User: The target is a 4Fe-4S ferredoxin-type domain-containing protein.

Target sequence: MAIIITDECINCGACEPECPNTAIYEGGVEWSYEEGTEVEGDFQLHNGKTANAGLMNEPVSDDFYFIVSDKCTECVGFHEEPQCAAVCPVDCCLPDPEHVETEATLLQKKAIMHPSEE

Starting antibody Fv, numbered sequentially along each chain: VH: QVQLQQSGPRLVRPSQTLSLTCAISGDSVNSKVAIWSWIRQSPSRGLEWLGRTLYSVRWGDDYAVSVKSRITVNPDTSRNQFTLQLNSVTPEDTALYYCARIVFYDGDPSQVFGYWGQGTLVTVSS VL: QSALTQPASVSGSPGQSITISCTGTSSDVRNLKYVSWYQQHPDKAPKVLLYEVSKRPSGVSSRFSGSKSGNTASLTISGLQAEDQADYHCSSYARGRTHVFGGGTKLTVL

Co-folded model of the target and the binder:
């Protein structure tokens, strides 16, 4: 599954620098696909949808840190477990039941965002 | 009871490095959810947060943009303390420096500076 | 200037109520949900009065209350007393996993 930050978040920020894909953002911050990745210009997501790497998107949450599910690989291909969950002092980084993804999909997402690491 | 005891020089010359130490009693510098911070106060700027270090499974540091290129906050588990190092100081760095610890009340997500050191007035002057 | 704006001074007489504002003025400070307030007497370190806008730590008088409306948080001191004469600071999260303090408000009890 992708990882989600729950409303138990204490906004400490420990999780943000641990994400290999820069998928974690402060509440209220606009985000883009190109941040922390190798994607540029127009590209295809793992589900075939076209996105623009530099386009700024609306924040997922205004109140808490949030995870952009399309940028989340659950650290598959990087670490043995999601690092955001490992460092969270209140255990608010949990599996997202609305984004259940296979290991194959998570590796495909990694390959799209970090082609040079293939 | 957590107590923070500061030490360090009161006078530093311009272009030198300001180093201050905050010794901790009643807690460990690597305690779970402990966030250790440096804050300074001057008449012209009021209270100014400088930076922090925290331990969860590894150390993480964050610094104010205004000092980010010159600051380091270093924990020392063997001495149970943490230090401020501010390089290339100018007279504008003259301030009363505090170390502080974040406290979380009843699992509440607010980061509150609940414990403060006694303060160290540092003058940067030739 | 600071991303949190406070009035430089306020004054009141014993028994009155006064209010100190704290306004977010920068995109770097968007979530005032986690505003804290500190009281600082001369030559002392700040002491927490309120956290998460309106919550009081154990031992803090109910004369201190807090509220938020839009991008402004407020500290209200009711039943003003001589010992309330101090500096008052608000603080909040800021972008980049940082914190900011307001410029501070000097309260004079007349």
């Amino acid at each position: 599954m992708a990882i989600i930050i729950t409303d138990e978040c204490i906004n400490c920020g420990a999780c943000e620098p641990e994400c290999p894909n820069t998928a974690i953002y402060e509440g209220g911050v606009e985000w883009s696909y190109e941040e922390g990745t190798e994607v540029e210009g127009d590209f295809q997501l793992h589900n075939g949808k076209t996105a623009n790497a530099g386009l700024m998107n609306e924040p997922v949450s205004d109140d808490f840190y949030f995870i952009v599910s399309d940028k989340c690989t659950e650290c598959v291909g990087f670490h043995e477990e999601p690092q955001c969950a490992a460092v969270c002092p209140v255990d608010c980084c949990l599996p997202d039941p609305e984004h259940v993804e296979t290991e194959a999909t998570l590796l495909q997402k990694k390959a799209i965002m970090h082609p040079s690491e293939e | 009871q957590v107590q923070l005891q500061q030490s360090g020089p009161r006078l530093v010359r311009p272009s030198q490095t300001l180093s201050l130490t905050c010794a901790i009693s009643g807690d460990s510098v690597n305690s779970k959810v402990a966030i250790w911070s440096w804050i300074r106060q001057s008449p012209s700027r009021g209270l100014e947060w400088l930076g922090r270090t925290l331990y969860s499974v590894r150390w993480g540091d964050d610094y104010a943009v205004s000092v980010k290129s010159r600051i380091t906050v270093n924990p020392d588990t063997s001495r149970n303390q943490f230090t401020l190092q501010l390089n290339s100081v100018t007279p504008e760095d003259t301030a009363l420096y505090y170390c502080a610890r974040i406290v979380f009340y009843d699992g509440d997500p607010s980061q509150v500076f609940g414990y403060w050191g006694q303060g160290t007035l540092v003058t940067v002057s030739s | 200037q600071s991303a949190l704006t406070q009035p430089a001074s306020v004054s009141g007489s014993p028994g009155q109520s006064i209010t100190i504002s704290c306004t977010g003025t920068s995109s770097d400070v968007r979530n005032l949900k986690y505003v804290s307030w500190y009281q600082q007497h001369p030559d002392k370190a700040p002491k927490v009065l309120l956290y998460e806008v309106s919550k009081r730590p154990s031992g803090v008088s109910s004369r201190f209350s807090g509220s938020k409306s839009g991008n402004t948080a407020s500290l209200t001191i009711s039943g003003l007393q001589a010992e309330d004469q101090a500096d008052y600071h608000c603080s909040s999260y800021a972008r980049g996993r940082t914190h900011v303090f307001g410029g501070g408000t000097k309260l004079t009890v007349l």

Advisor: All structures and binding effects here are computed estimates that await experimental testing.

User: What does heavy Gly107→Ala / light Gly96→Met do?

Advisor: The pair is predicted to be neutral, so the starting design remains the current lead. Heavy position 107 makes no lasting contact either way. Light Met96 loses the glycine's backbone hydrogen bond to target Glu26, with no apparent net cost.

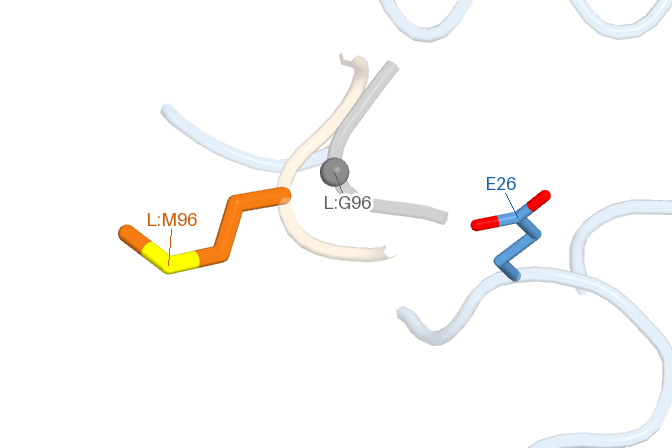
Light Gly96→Met near target Glu26, with the old residue gray, the new one orange and the target blue. The close-ups each come from a single predicted structure, whose polar contacts are dashed; the text goes by what most predictions agree on, which may be fewer bonds.

User: And heavy Arg58→Pro / heavy Pro109→Leu?

Advisor: This is predicted to weaken binding severely. In the current lead, heavy Arg58 forms a salt bridge with target Glu18, and heavy Pro109 rests against target Ile10. The new design cannot be placed reliably on the target. Losing the charge or reshaping either loop could be responsible.

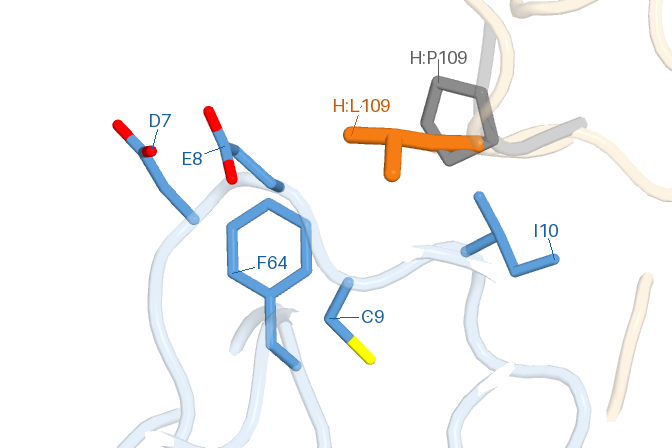
Heavy Pro109→Leu, overlaid on the earlier pose, with target Asp7 through Ile10 and Phe64.

User: What about heavy Ser56→Ile / light Tyr34→Leu?

Advisor: The modelled interface deteriorates sharply. Heavy Ser56 originally sits against target Val87, while light Tyr34 grazes target Asn11, Asp63 and Phe64. No dependable arrangement emerges afterward. Branched isoleucine may crowd the serine's site, though the two effects cannot be separated.

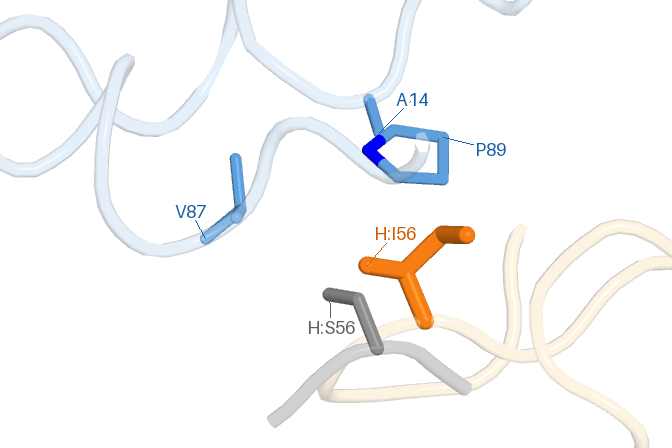
Heavy Ser56→Ile with target Ala14, Val87 and Pro89.

User: How does heavy Arg52→Met / light Arg97→Gln fare?

Advisor: It is predicted to destabilize the complex greatly, leaving its geometry uncertain. Heavy Arg52 donates a hydrogen bond to the backbone of target Cys12, which methionine's side chain cannot do. Light Arg97 contacts target Gly13 and Pro17 and pairs with Glu16, a salt bridge unavailable to glutamine. Either loss may matter.

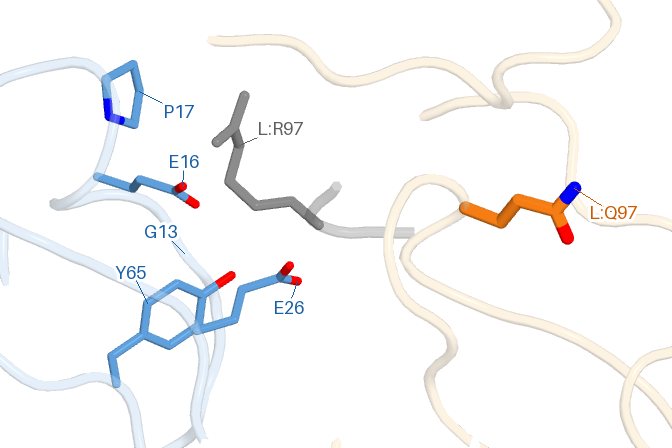
Light Arg97→Gln, overlaid on the earlier pose, with target Gly13, Glu16 and Pro17.

User: And heavy Val33→Leu / light Tyr93→Leu?

Advisor: This design is predicted to strengthen binding and becomes the current lead. Heavy Leu33 settles against target Pro89, which the shorter valine only brushes. Light Leu93 gives up tyrosine's hydrogen bond to the backbone of target Asn11 and hardly meets that residue. The added nonpolar contact plausibly outweighs that loss, but neither replacement is assessed alone.

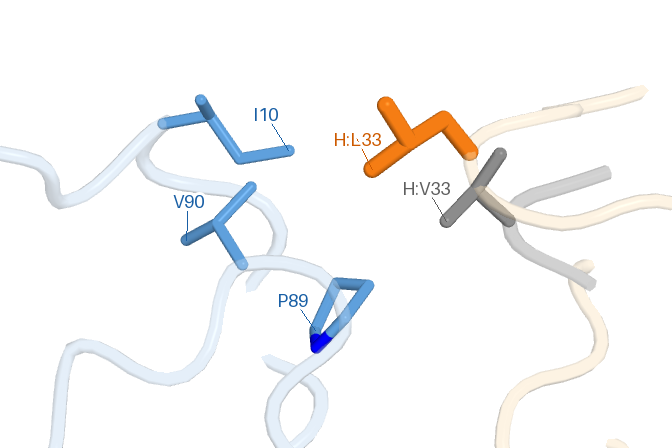
Heavy Val33→Leu with target Ile10, Pro89 and Val90.

User: What happens with heavy Ser56→Tyr / light Arg95→Glu?

Advisor: Binding is predicted to diminish drastically. The current lead has heavy Ser56 against target Val87 and light Arg95 against target Val29, whereas this design finds no convincing orientation. The ring may be too bulky, or glutamate may be repelled by this acidic target.

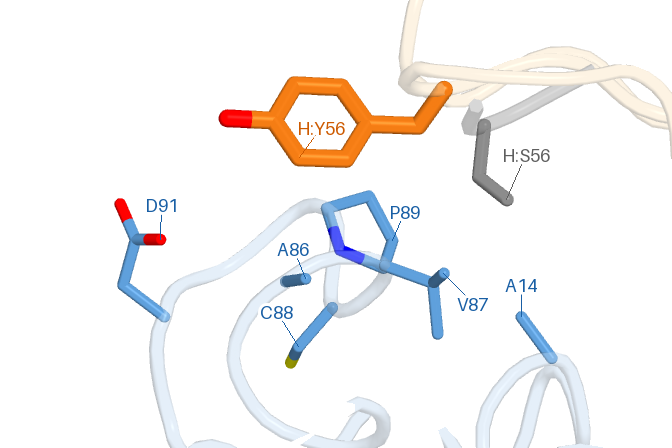
Heavy Ser56→Tyr with target Ala14, Val87 and Pro89.

User: What about light Arg97→Leu alone?

Advisor: The modelled interface improves, making this the current lead. Arginine's contact with target Gly13 and salt bridge to Glu16 give way to leucine packing against target Asn11 and Tyr65. Heavy Leu54 and light Leu93 also engage target Cys12 and Asn11, respectively, while heavy Ser56 and Pro109 loosen from target Val87 and Phe64. Nonpolar fit seems more valuable here than the charge pair.

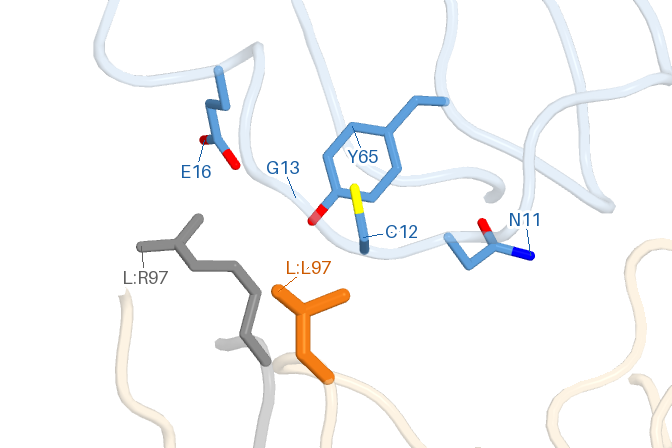
Light Arg97→Leu with target Asn11, Gly13, Glu16 and Tyr65.

User: And heavy Ser56→Trp?

Advisor: This is predicted to be highly deleterious. Serine lightly touches target Ala14 and Val87, and with tryptophan no trustworthy placement remains. As the only replacement, it implicates heavy position 56 directly, probably because a large ring has no room there.

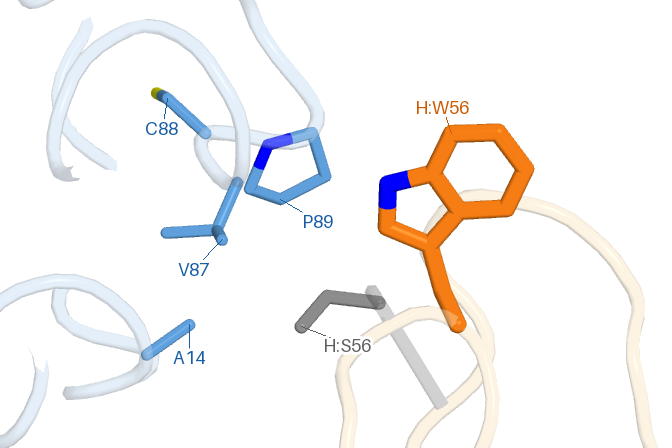
Heavy Ser56→Trp with target Ala14, Val87, Cys88 and Pro89.

User: How about heavy Val57→Phe / light Ala94→Tyr?

Advisor: The pair is predicted to weaken binding, so the current lead stands. Heavy position 57 still leans on target Val87, and light position 94 still skims target Glu26. Heavy Ser56 and light Arg30 even gain hydrogen bonds to the target backbone at Val87 and Asp63, respectively. These contacts do not explain the decline.

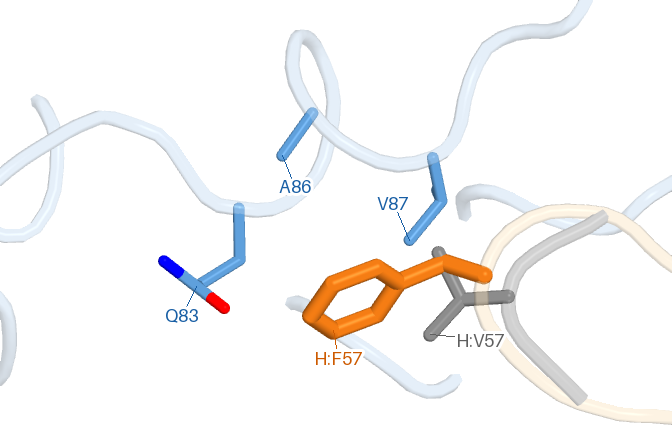
Heavy Val57→Phe with target Gln83, Ala86 and Val87.

User: What does heavy Ser56→Arg / heavy Phe104→Asn do?

Advisor: It is predicted to destabilize the complex severely, with no clear binding geometry. A long, charged side chain replaces the serine beside target Ala14 and Val87, and a small polar one replaces the ring lying against target Ile10. Crowding and lost hydrophobic contact are both plausible causes.

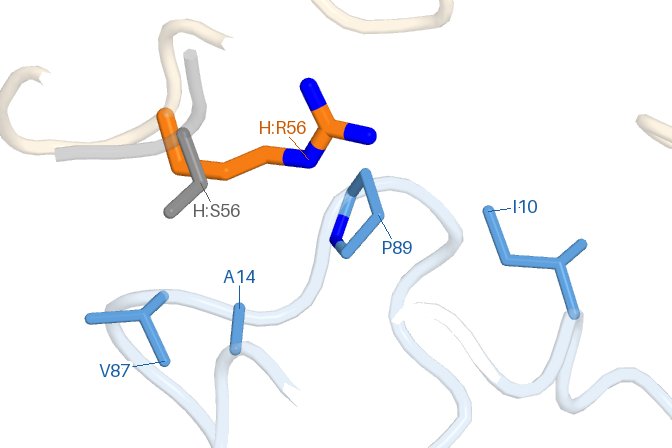
Heavy Ser56→Arg with target Ile10, Ala14, Val87 and Pro89.

User: And heavy Ser56→Asn / heavy Val57→Tyr?

Advisor: The modelled interface deteriorates greatly. Both original residues border target Val87, valine making the firmer contact, and the new contacts cannot be assigned reliably. Even asparagine may be too large at heavy position 56, although the neighboring tyrosine could also be responsible.

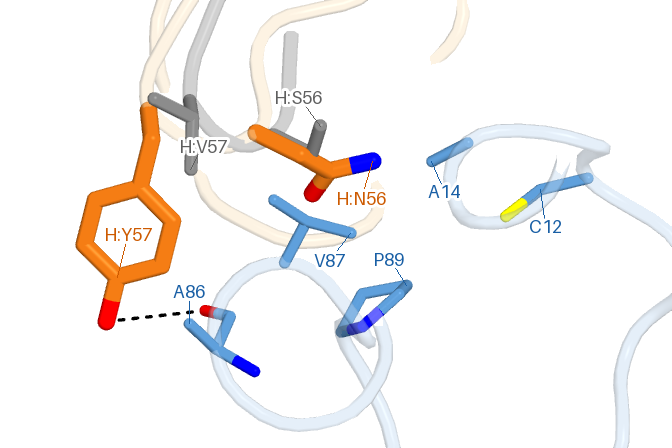
Heavy Ser56→Asn / heavy Val57→Tyr with target Ala14, Ala86 and Val87.

User: What about heavy Gly60→Tyr?

Advisor: This replacement is predicted to boost binding and joins the current lead. Glycine has no persistent target contact, whereas tyrosine lies against target Ala14 and Pro17 and hydrogen-bonds to Glu18. Its ring and hydroxyl appear well matched to a nonpolar patch with an acidic edge. Heavy Ser56 also gains a hydrogen bond to the backbone of target Val87, and light Leu97 reaches target Gly13.

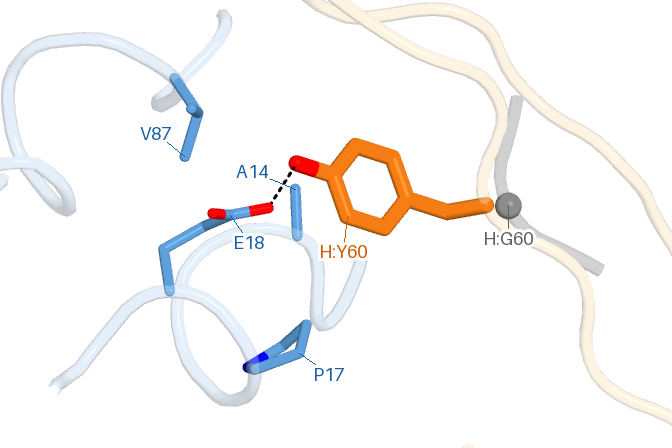
Heavy Gly60→Tyr with target Ala14, Pro17, Glu18 and Val87.

User: How does light Gly96→Lys fare?

Advisor: It is predicted to be neutral and is not carried forward. The backbone hydrogen bond to target Glu26 persists, but lysine adds no salt bridge, and light Arg95 loses its packing against target Val29. The side chain seems to contribute little here.

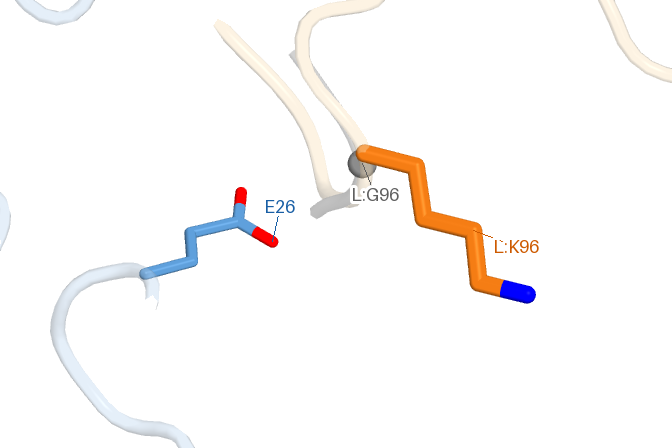
Light Gly96→Lys with target Glu26.

User: And heavy Leu54→Val?

Advisor: Binding is predicted to diminish, so leucine stays. Both residues only graze target Cys12. However, light Leu97 trades contacts with target Cys12 and Gly13 for Asn11, and heavy Tyr60 gains a hydrogen bond to the backbone of target Ala14. The cost may be indirect, through shifted packing.

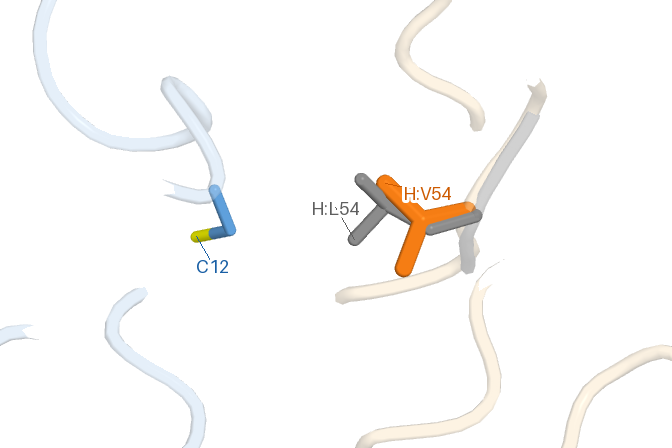
Heavy Leu54→Val with target Cys12.

User: Which design is best overall?

Advisor: The one carrying heavy Val33→Leu / heavy Gly60→Tyr / light Tyr93→Leu / light Arg97→Leu. Together these are predicted to strengthen binding greatly over the start, with moderate confidence in the modelled interface.

Its sequence is: VH: QVQLQQSGPRLVRPSQTLSLTCAISGDSVNSKLAIWSWIRQSPSRGLEWLGRTLYSVRWYDDYAVSVKSRITVNPDTSRNQFTLQLNSVTPEDTALYYCARIVFYDGDPSQVFGYWGQGTLVTVSS VL: QSALTQPASVSGSPGQSITISCTGTSSDVRNLKYVSWYQQHPDKAPKVLLYEVSKRPSGVSSRFSGSKSGNTASLTISGLQAEDQADYHCSSLARGLTHVFGGGTKLTVL

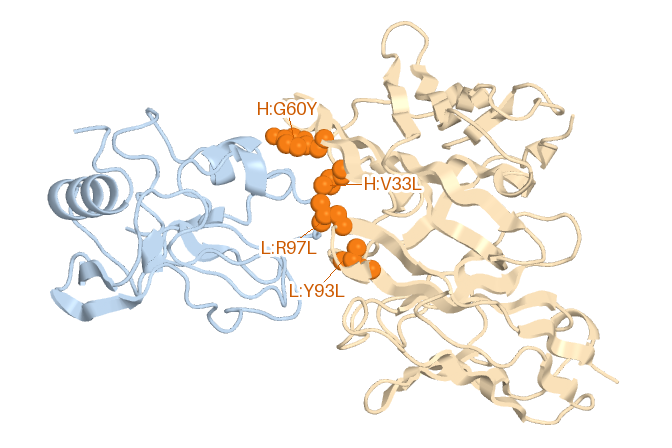
The whole final complex, with the target pale blue, the binder pale orange and side chains that differ from the start as orange spheres.

User: What does this target want from a binder?

Advisor: The predictions favor nonpolar contact around the target's cysteine-rich loops: heavy Leu33 on Pro89, heavy Val57 on Val87, and heavy Phe104 and Pro109 on Ile10. They also favor leucine at light position 97, against target Cys12, Gly13 and Tyr65, and tyrosine at heavy position 60, spanning target Ala14, Pro17 and Glu18.

Polar partners complete the modelled interface. Heavy Arg52 and Gln111 hydrogen-bond to the target backbone, while heavy Arg58, light Arg30 and light Lys33 pair with target Glu18, Asp62 and Asp63, respectively.

Above all, the predictions favor keeping the small serine at heavy position 56, since every design that enlarges it fares far worse, though only tryptophan is assessed alone. They also argue against shortening heavy Leu54 to valine. Less certainly, because the evidence comes from paired replacements, they discourage aromatic rings at heavy position 57 and the removal of heavy Arg52, Arg58, Phe104 or Pro109.